User: The target is the iron-sulfur cluster insertion protein ErpA from Methanosarcinaceae.

Target sequence: MVTITDAAVAALNDVLEEQNKKDHYLRVFIAGIGCSGPSFGLALEDKVNETDKTTEVGATKVIYDVELEKTVENLVIDYIDNEMGTGFVIEDPTAEPCGGGCAGCH

Starting nanobody, numbered sequentially: QVQLVESVGGLVQPGDSLRLSCAASGPGFRFYSMAWFRQVPGKEREFVSHISTRGITSYADSVEGRFTISRDSAKRTVYLQMNTLAPEDTAAYYCAAGLLLAGESTNPEDFDSWGQGTLVTVSS

In silico complex, binder last:
């Protein structure tokens, strides 16, 4: 089951209020396929399709295509503010990094 | 929603450089992904470059290594540095913004705010 940290919930509530989008959902989607597997994105949407699964984490409503359930089940949505950047991140703590012998992997 | 205004483009020679800027007004710039698209008359808009809210960049294959996207949160502005321009780069360039809190997109439908476009012409 996808999870969202308290920091990410707080930041999401800020964006929903600031952008006047309190009726929106947080969609998790596959943004691309990289050397270490899929990369994920987060977007705000006001519609839920019939193929979407909706889950609630506290007051936050998260949606994703049901076909992605196994792909997203271990994802953690976080919000960071450090030297590497400020913003939302999505990580699979169980994913392995791109292999060291993947020369020319791009 | 944010409003976007692109800088004036220009007419340049092959091999020249040109820098485009896109000023954003409205609340919440820090939550918007920004992108550049381009369009040649009679064709669909083509993805050029994307910069995420965290500053992570991506590029279309045709421009990678030549174009650089950047953002300045204090000035609420996105830039596209275009180097080694070729006649094939002639197009109307559009700045776009979307609430892609993480990740990237090359699909114009994922961006809900657009500039009016600015013409870049590279002489042949």
């Amino acid at each position: 089951m996808v999870t969202i940290t308290d920091a990410a919930v707080a930041a999401l509530n800020d964006v929903l209020e600031e952008q006047n989008k309190k009726d929106h959902y947080l969609r998790v989607f596959i943004a691309g396929i990289g050397c270490s597997g899929p990369s994920f994105g987060l977007a705000l949407e006001d519609k839920v399709n019939e193929t979407d699964k909706t889950t609630e984490v506290g007051a936050t409503k998260v949606i994703y295509d049901v076909e992605l359930e196994k792909t997203v089940e271990n994802l953690v949505i976080d919000y960071i503010d450090n030297e590497m950047g400020t913003g939302f991140v999505i990580e699979d703590p169980t994913a392995e990094p791109c292999g060291g012998g993947c020369a020319g992997c791009h | 929603q944010v409003q976007l205004v692109e800088s004036v483009g220009g007419l340049v020679q092959p091999g020249d450089s040109l820098r485009l800027s896109c000023a954003a007004s409205g609340p919440g710039f820090r939550f918007y992904s920004m992108a550049w698209f381009r369009q040649v008359p009679g064709k669909e808009r083509e993805f050029v470059s994307h910069i995420s809210t965290r500053g992570i960049t991506s590029y279309a294959d045709s421009v990678e290594g030549r174009f650089t996207i950047s953002r300045d949160s204090a000035k609420r502005t996105v830039y596209l540095q275009m180097n080694t321009l070729a006649p094939e780069d002639t197009a109307a360039y559009y700045c776009a913004a979307g609430l892609l809190l993480a990740g990237e997109s090359t699909n114009p439908e994922d961006f809900d705010s657009w500039g009016q476009g600015t013409l870049v012409t590279v002489s042949s």

Reply: All structures and binding effects discussed here are inferred by computation, not measured.

User: What do F31->I and L101->E do to the nanobody?

Reply: Predicted binding is reduced, so the starting design remains the baseline. Binder F31 rests against target V15 and F88, and binder L101 against target L42, L44 and F88. The candidate has no reliable pose, but a charge probably suits that hydrophobic patch poorly.

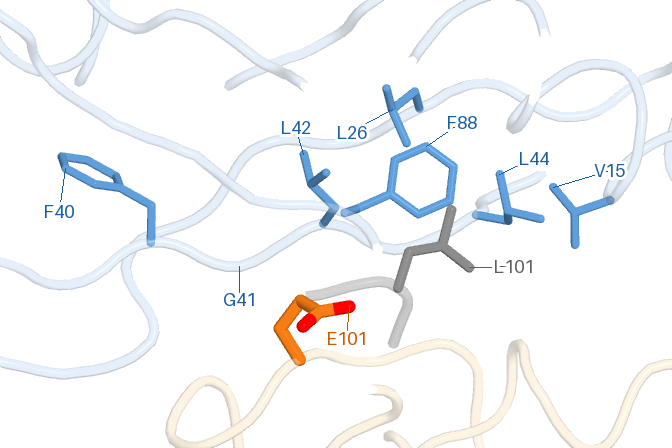
L101->E overlaid on the earlier pose near target L42, L44 and F88, with the old side chain gray, the new one orange and target residues blue. In every panel, a dashed line is a polar contact in that particular model; the text goes by what most predictions agree on, which may be fewer bonds.

User: What about G28->S with D112->E?

Reply: This pair is predicted to stabilize the complex and becomes the baseline. In CDR1, glycine's backbone hydrogen bond to target E18 gives way to serine's hydrogen bonds with both E18 and Q19. In CDR3, the longer glutamate forms a salt bridge with target K21, which aspartate only grazes. Either could contribute.

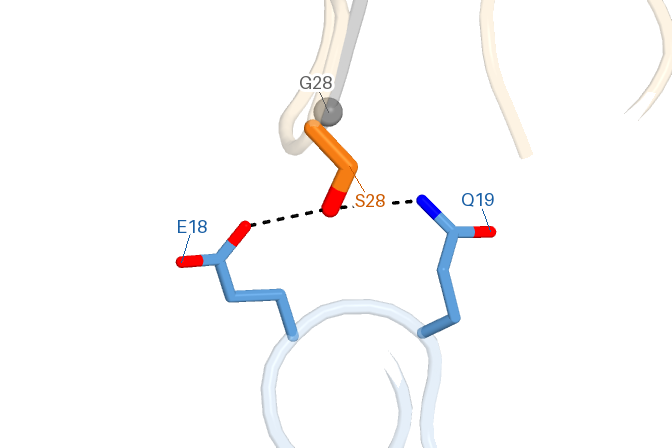
G28->S beside target E18 and Q19.

User: And S28->N, F31->H and L99->M?

Reply: The candidate scores below the baseline and is dropped. Its placement is uncertain, but it alters serine's hydrogen-bonding group, a hydrophobic ring and the CDR3 leucine lying against target Q19 and K21.

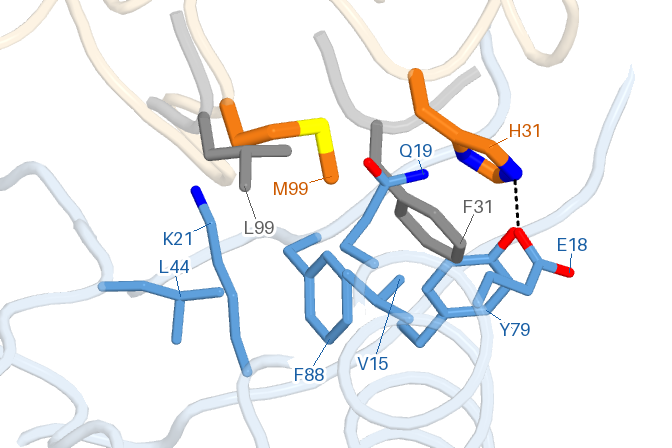
L99->M and F31->H near target V15, Q19, K21 and F88.

User: How do S28->G, G98->V and E112->D fare?

Reply: Predicted binding is essentially unchanged, and the baseline stays. Serine's hydrogen bonds and the salt bridge to target K21 disappear, while V98 makes no lasting contact. Binder L100 gains contact with target A43, which might compensate.

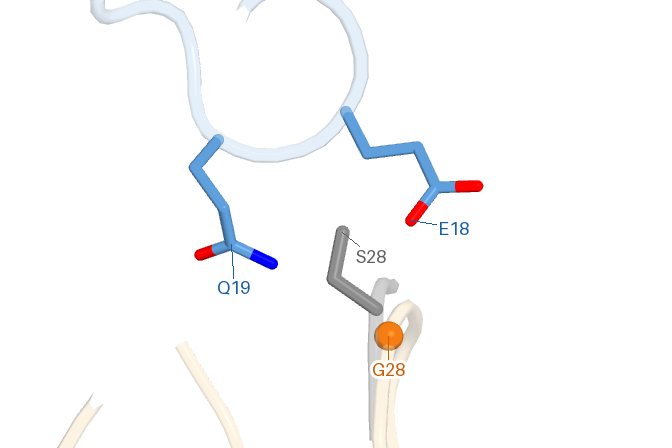
S28->G beside target E18 and Q19.

User: What follows from S28->K, F31->V, R54->F and E104->L?

Reply: Predicted affinity decreases sharply, so none is kept. In the baseline, CDR2's R54 lies along target strand residues G87 and V89, and F31 covers target A11, D14, V15 and F88. Valine may be too small for that patch, though without a dependable pose the cause stays open.

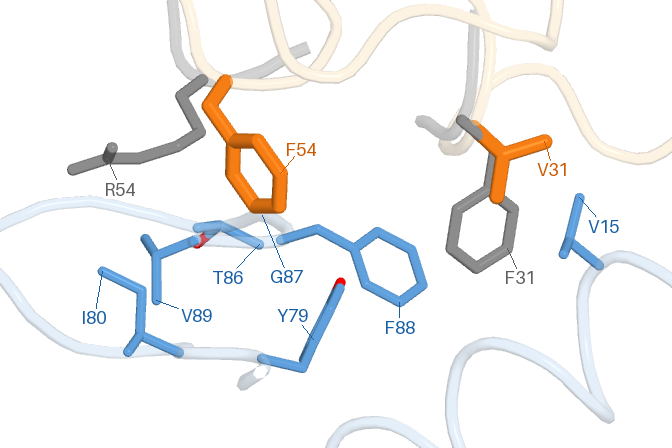
R54->F and F31->V overlaid on the earlier pose near target V15, G87, F88 and V89.

User: And P27->H with A102->F?

Reply: They are expected to reduce affinity and are discarded. Binder P27 makes a backbone hydrogen bond to target Q19, while A102 pairs backbone to backbone with target L42. Bulky rings might disturb either arrangement, but the new contacts are unresolved.

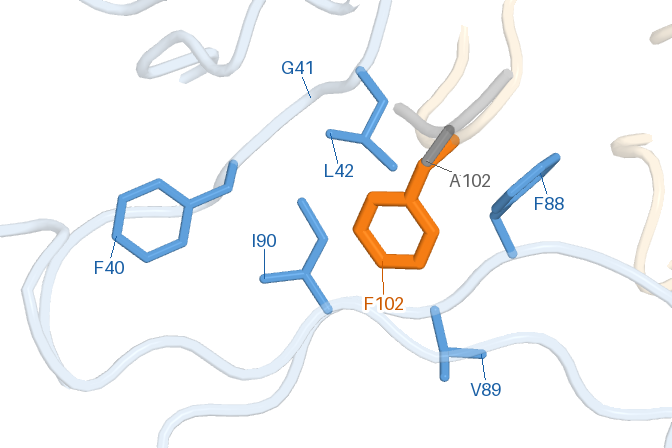
A102->F near target G41, L42, F88 and I90.

User: What about Y32->F with A102->L?

Reply: Predicted affinity increases, and both join the baseline. L102 keeps the backbone bond to target L42 and contact with G41 and I90, while trading target F88 for V89. Leucine plausibly fills this hydrophobic strand surface better than alanine. F32 loses tyrosine's hydrogen bond to target Q19 but still leans against it. Their separate effects are unknown.

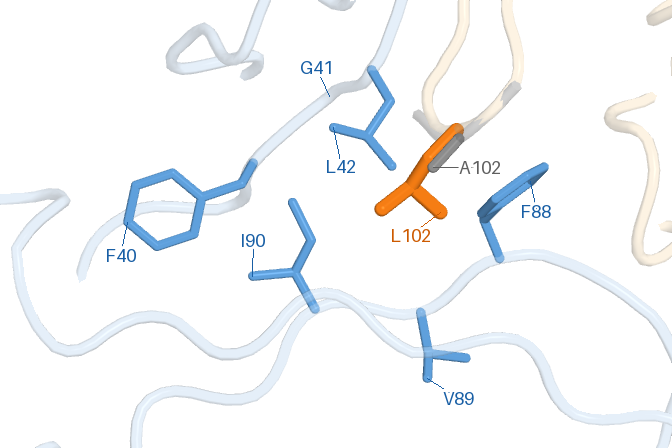
A102->L near target G41, L42, V89 and I90.

User: How about F31->K, F32->T, R54->Y and L100->N?

Reply: This candidate scores far below the baseline, which stands. No clear pose emerges. Polar side chains replace both CDR1 phenylalanines and the leucine touching target F29, probably sacrificing hydrophobic packing.

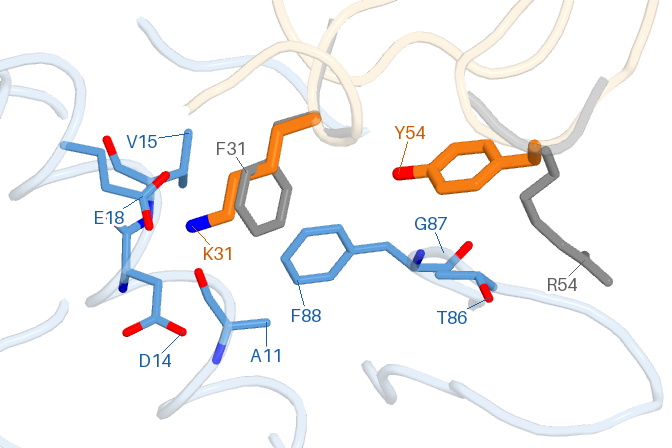
R54->Y and F31->K overlaid on the earlier pose near target D14, V15, G87 and F88.

User: What do S58->H, G98->V, S105->A and D110->E do?

Reply: Predicted binding is improved, and all four carry forward. None of these CDR2 and CDR3 positions steadily touches the target, before or after. However, binder L99 now reaches target V15, and binder L102 reaches target F40, suggesting an indirect adjustment of CDR3.

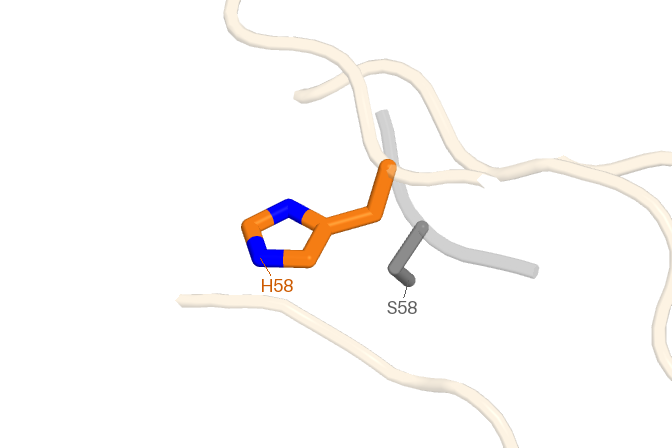
S58->H, with no target residue close enough to draw.

User: And S28->G with F32->Y?

Reply: The pair is predicted to destabilize the complex greatly and is rejected. Tyrosine regains its hydrogen bond to target Q19, and binder E112 regains a salt bridge to target K21. But glycine only brushes target E18 and Q19, and binder Q1 loses its backbone bond to Q19. Those losses may matter, although the earlier candidate containing S28->G holds level, so context seems important.

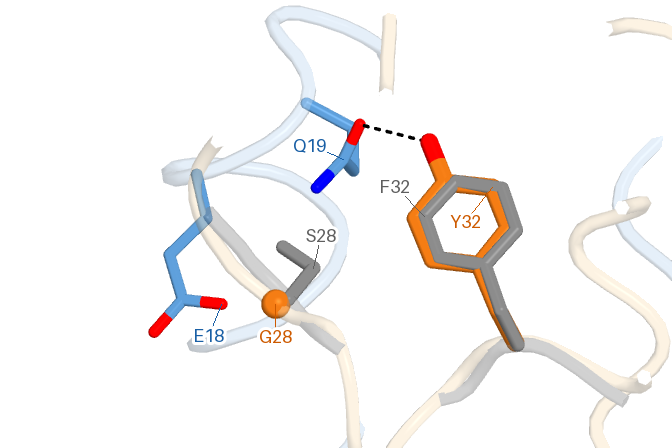
S28->G and F32->Y beside target E18 and Q19.

User: What about F31->K with L100->V?

Reply: Predicted binding is strongly reduced, leaving the baseline in place. The candidate cannot be placed reliably. Lysine would bring charge to target V15 and F88, and the shorter valine might fall short of target F29.

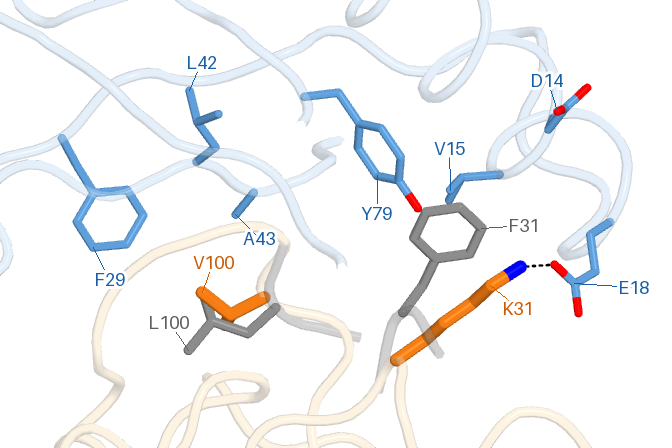
F31->K and L100->V near target D14, V15 and F29.

User: How do M34->F, G55->A and E104->I fare?

Reply: They are expected to enhance affinity and enter the baseline. One lies in each CDR, and neither the old nor the new residues engage the target consistently, so contacts do not explain the gain.

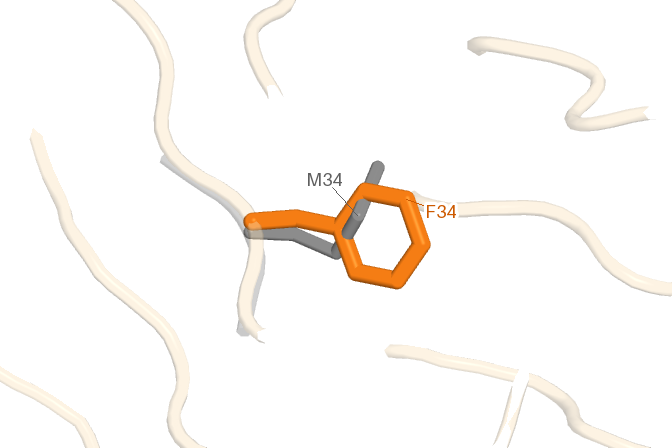
M34->F, with no target residue close enough to draw.

User: And P27->R with L99->W?

Reply: Predicted affinity decreases steeply, and both are dropped. Binder L99 nestles among target V15, Q19, K21 and L44, where tryptophan may be too large. Losing proline could also loosen the CDR1 backbone that bonds to target Q19. No trustworthy pose settles the matter.

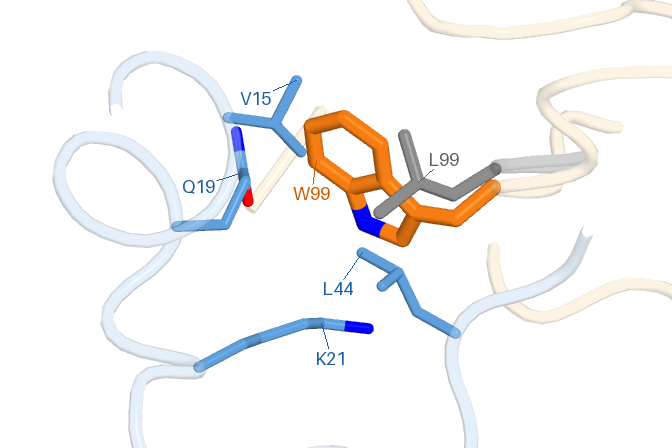
L99->W among target V15, Q19, K21 and L44.

User: What comes of S28->K, R30->Y and L102->I?

Reply: The candidate scores far below the baseline and is set aside. Its pose is uncertain. Binder R30 forms a salt bridge with target D14 and a hydrogen bond with target Y79, and tyrosine cannot supply that charge. Lysine replaces serine's compact hydroxyl, and isoleucine's branching near the backbone may fit the target strands less well.

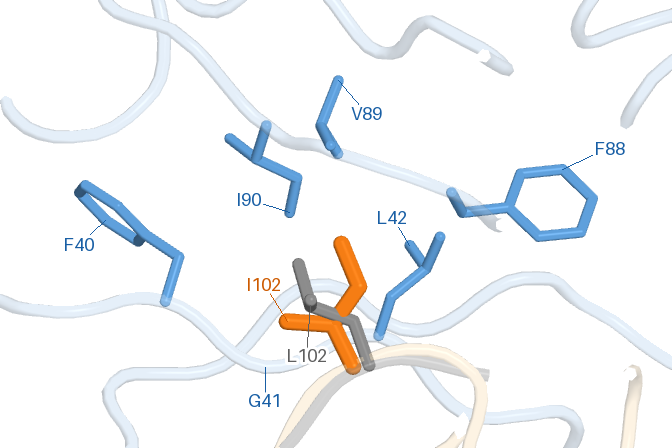
L102->I near target F40, L42, V89 and I90.

User: What about P27->K, F31->N, T53->R and L101->R?

Reply: Together they are predicted to destabilize the complex severely, so the baseline holds. Binder T53 scarcely meets target T86, but F31 and L101 both press on target F88 and nearby hydrophobic residues. Making them polar or charged is a likely cost, though the model offers no firm placement.

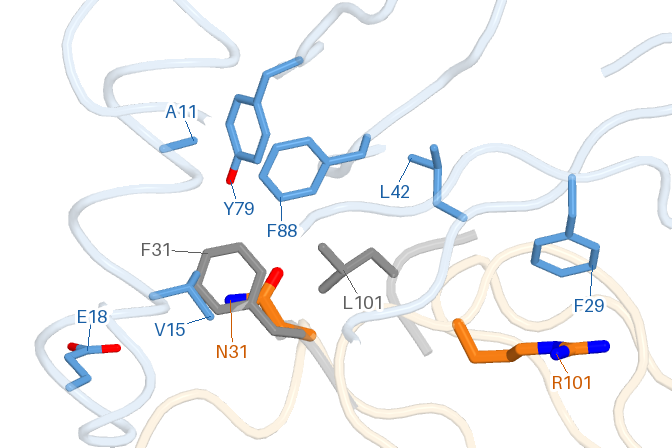
F31->N and L101->R near target V15, L42, Y79 and F88.

User: And F31->H, L99->V and L102->F?

Reply: Predicted binding is greatly reduced, and none is adopted. H31 hydrogen-bonds to target E18 and keeps V15, but loses A11, D14, Y79 and F88. The shorter V99 loses target V15 and K21, while F102 retains the backbone pairing with target L42. Binder Q1, P27 and S28 all lose contacts with target Q19. Gains by binder L100 and E112, at target A43 and K21 respectively, apparently cannot offset the poorer coverage of the helix.

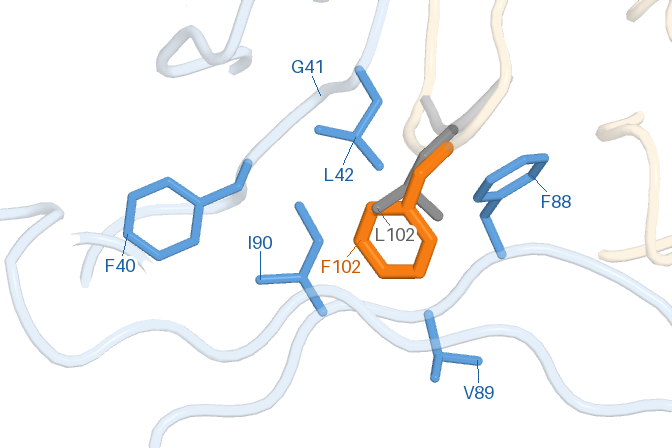
L102->F near target F40, L42, F88 and I90.

User: Which design is best overall?

Reply: The baseline carrying G28->S, Y32->F, M34->F, G55->A, S58->H, G98->V, A102->L, E104->I, S105->A, D110->E and D112->E scores far above the start, with a confidently predicted interface.

Its sequence is: QVQLVESVGGLVQPGDSLRLSCAASGPSFRFFSFAWFRQVPGKEREFVSHISTRAITHYADSVEGRFTISRDSAKRTVYLQMNTLAPEDTAAYYCAAVLLLLGIATNPEEFESWGQGTLVTVSS

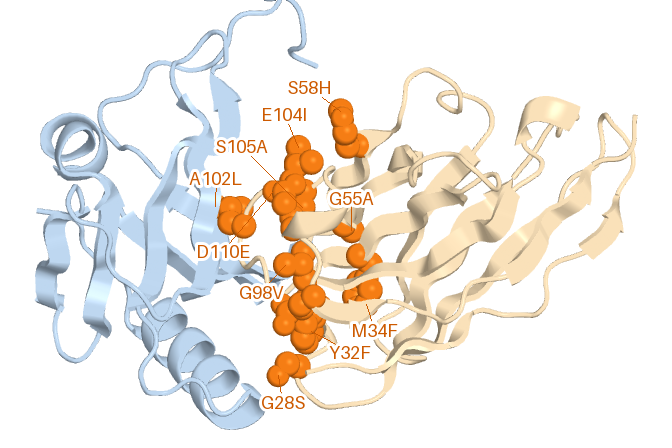
The final complex, with the target pale blue, the binder pale orange and side chains that differ from the start as orange spheres.

User: What does this target want from a binder?

Reply: The predictions favor a run of CDR3 leucines. Binder L101 and L102 pair with the backbone of target L42 and cover the hydrophobic strands, L100 meets target F29, and L99 fits between the target helix and L44.

In CDR1, they favor phenylalanine at 31 against target V15 and F88, with polar contacts around it: P27's backbone and a small hydroxyl at 28 toward target Q19, and arginine at 30 toward target D14. Binder F32 and R54 add packing on the helix and a strand, respectively.

They disfavor polar or smaller residues at 31, charge at 101 and aromatic bulk at 99 or 102, while leaving room for change outside the contact surface. Because substitutions always come in groups here, each positional preference remains an inference.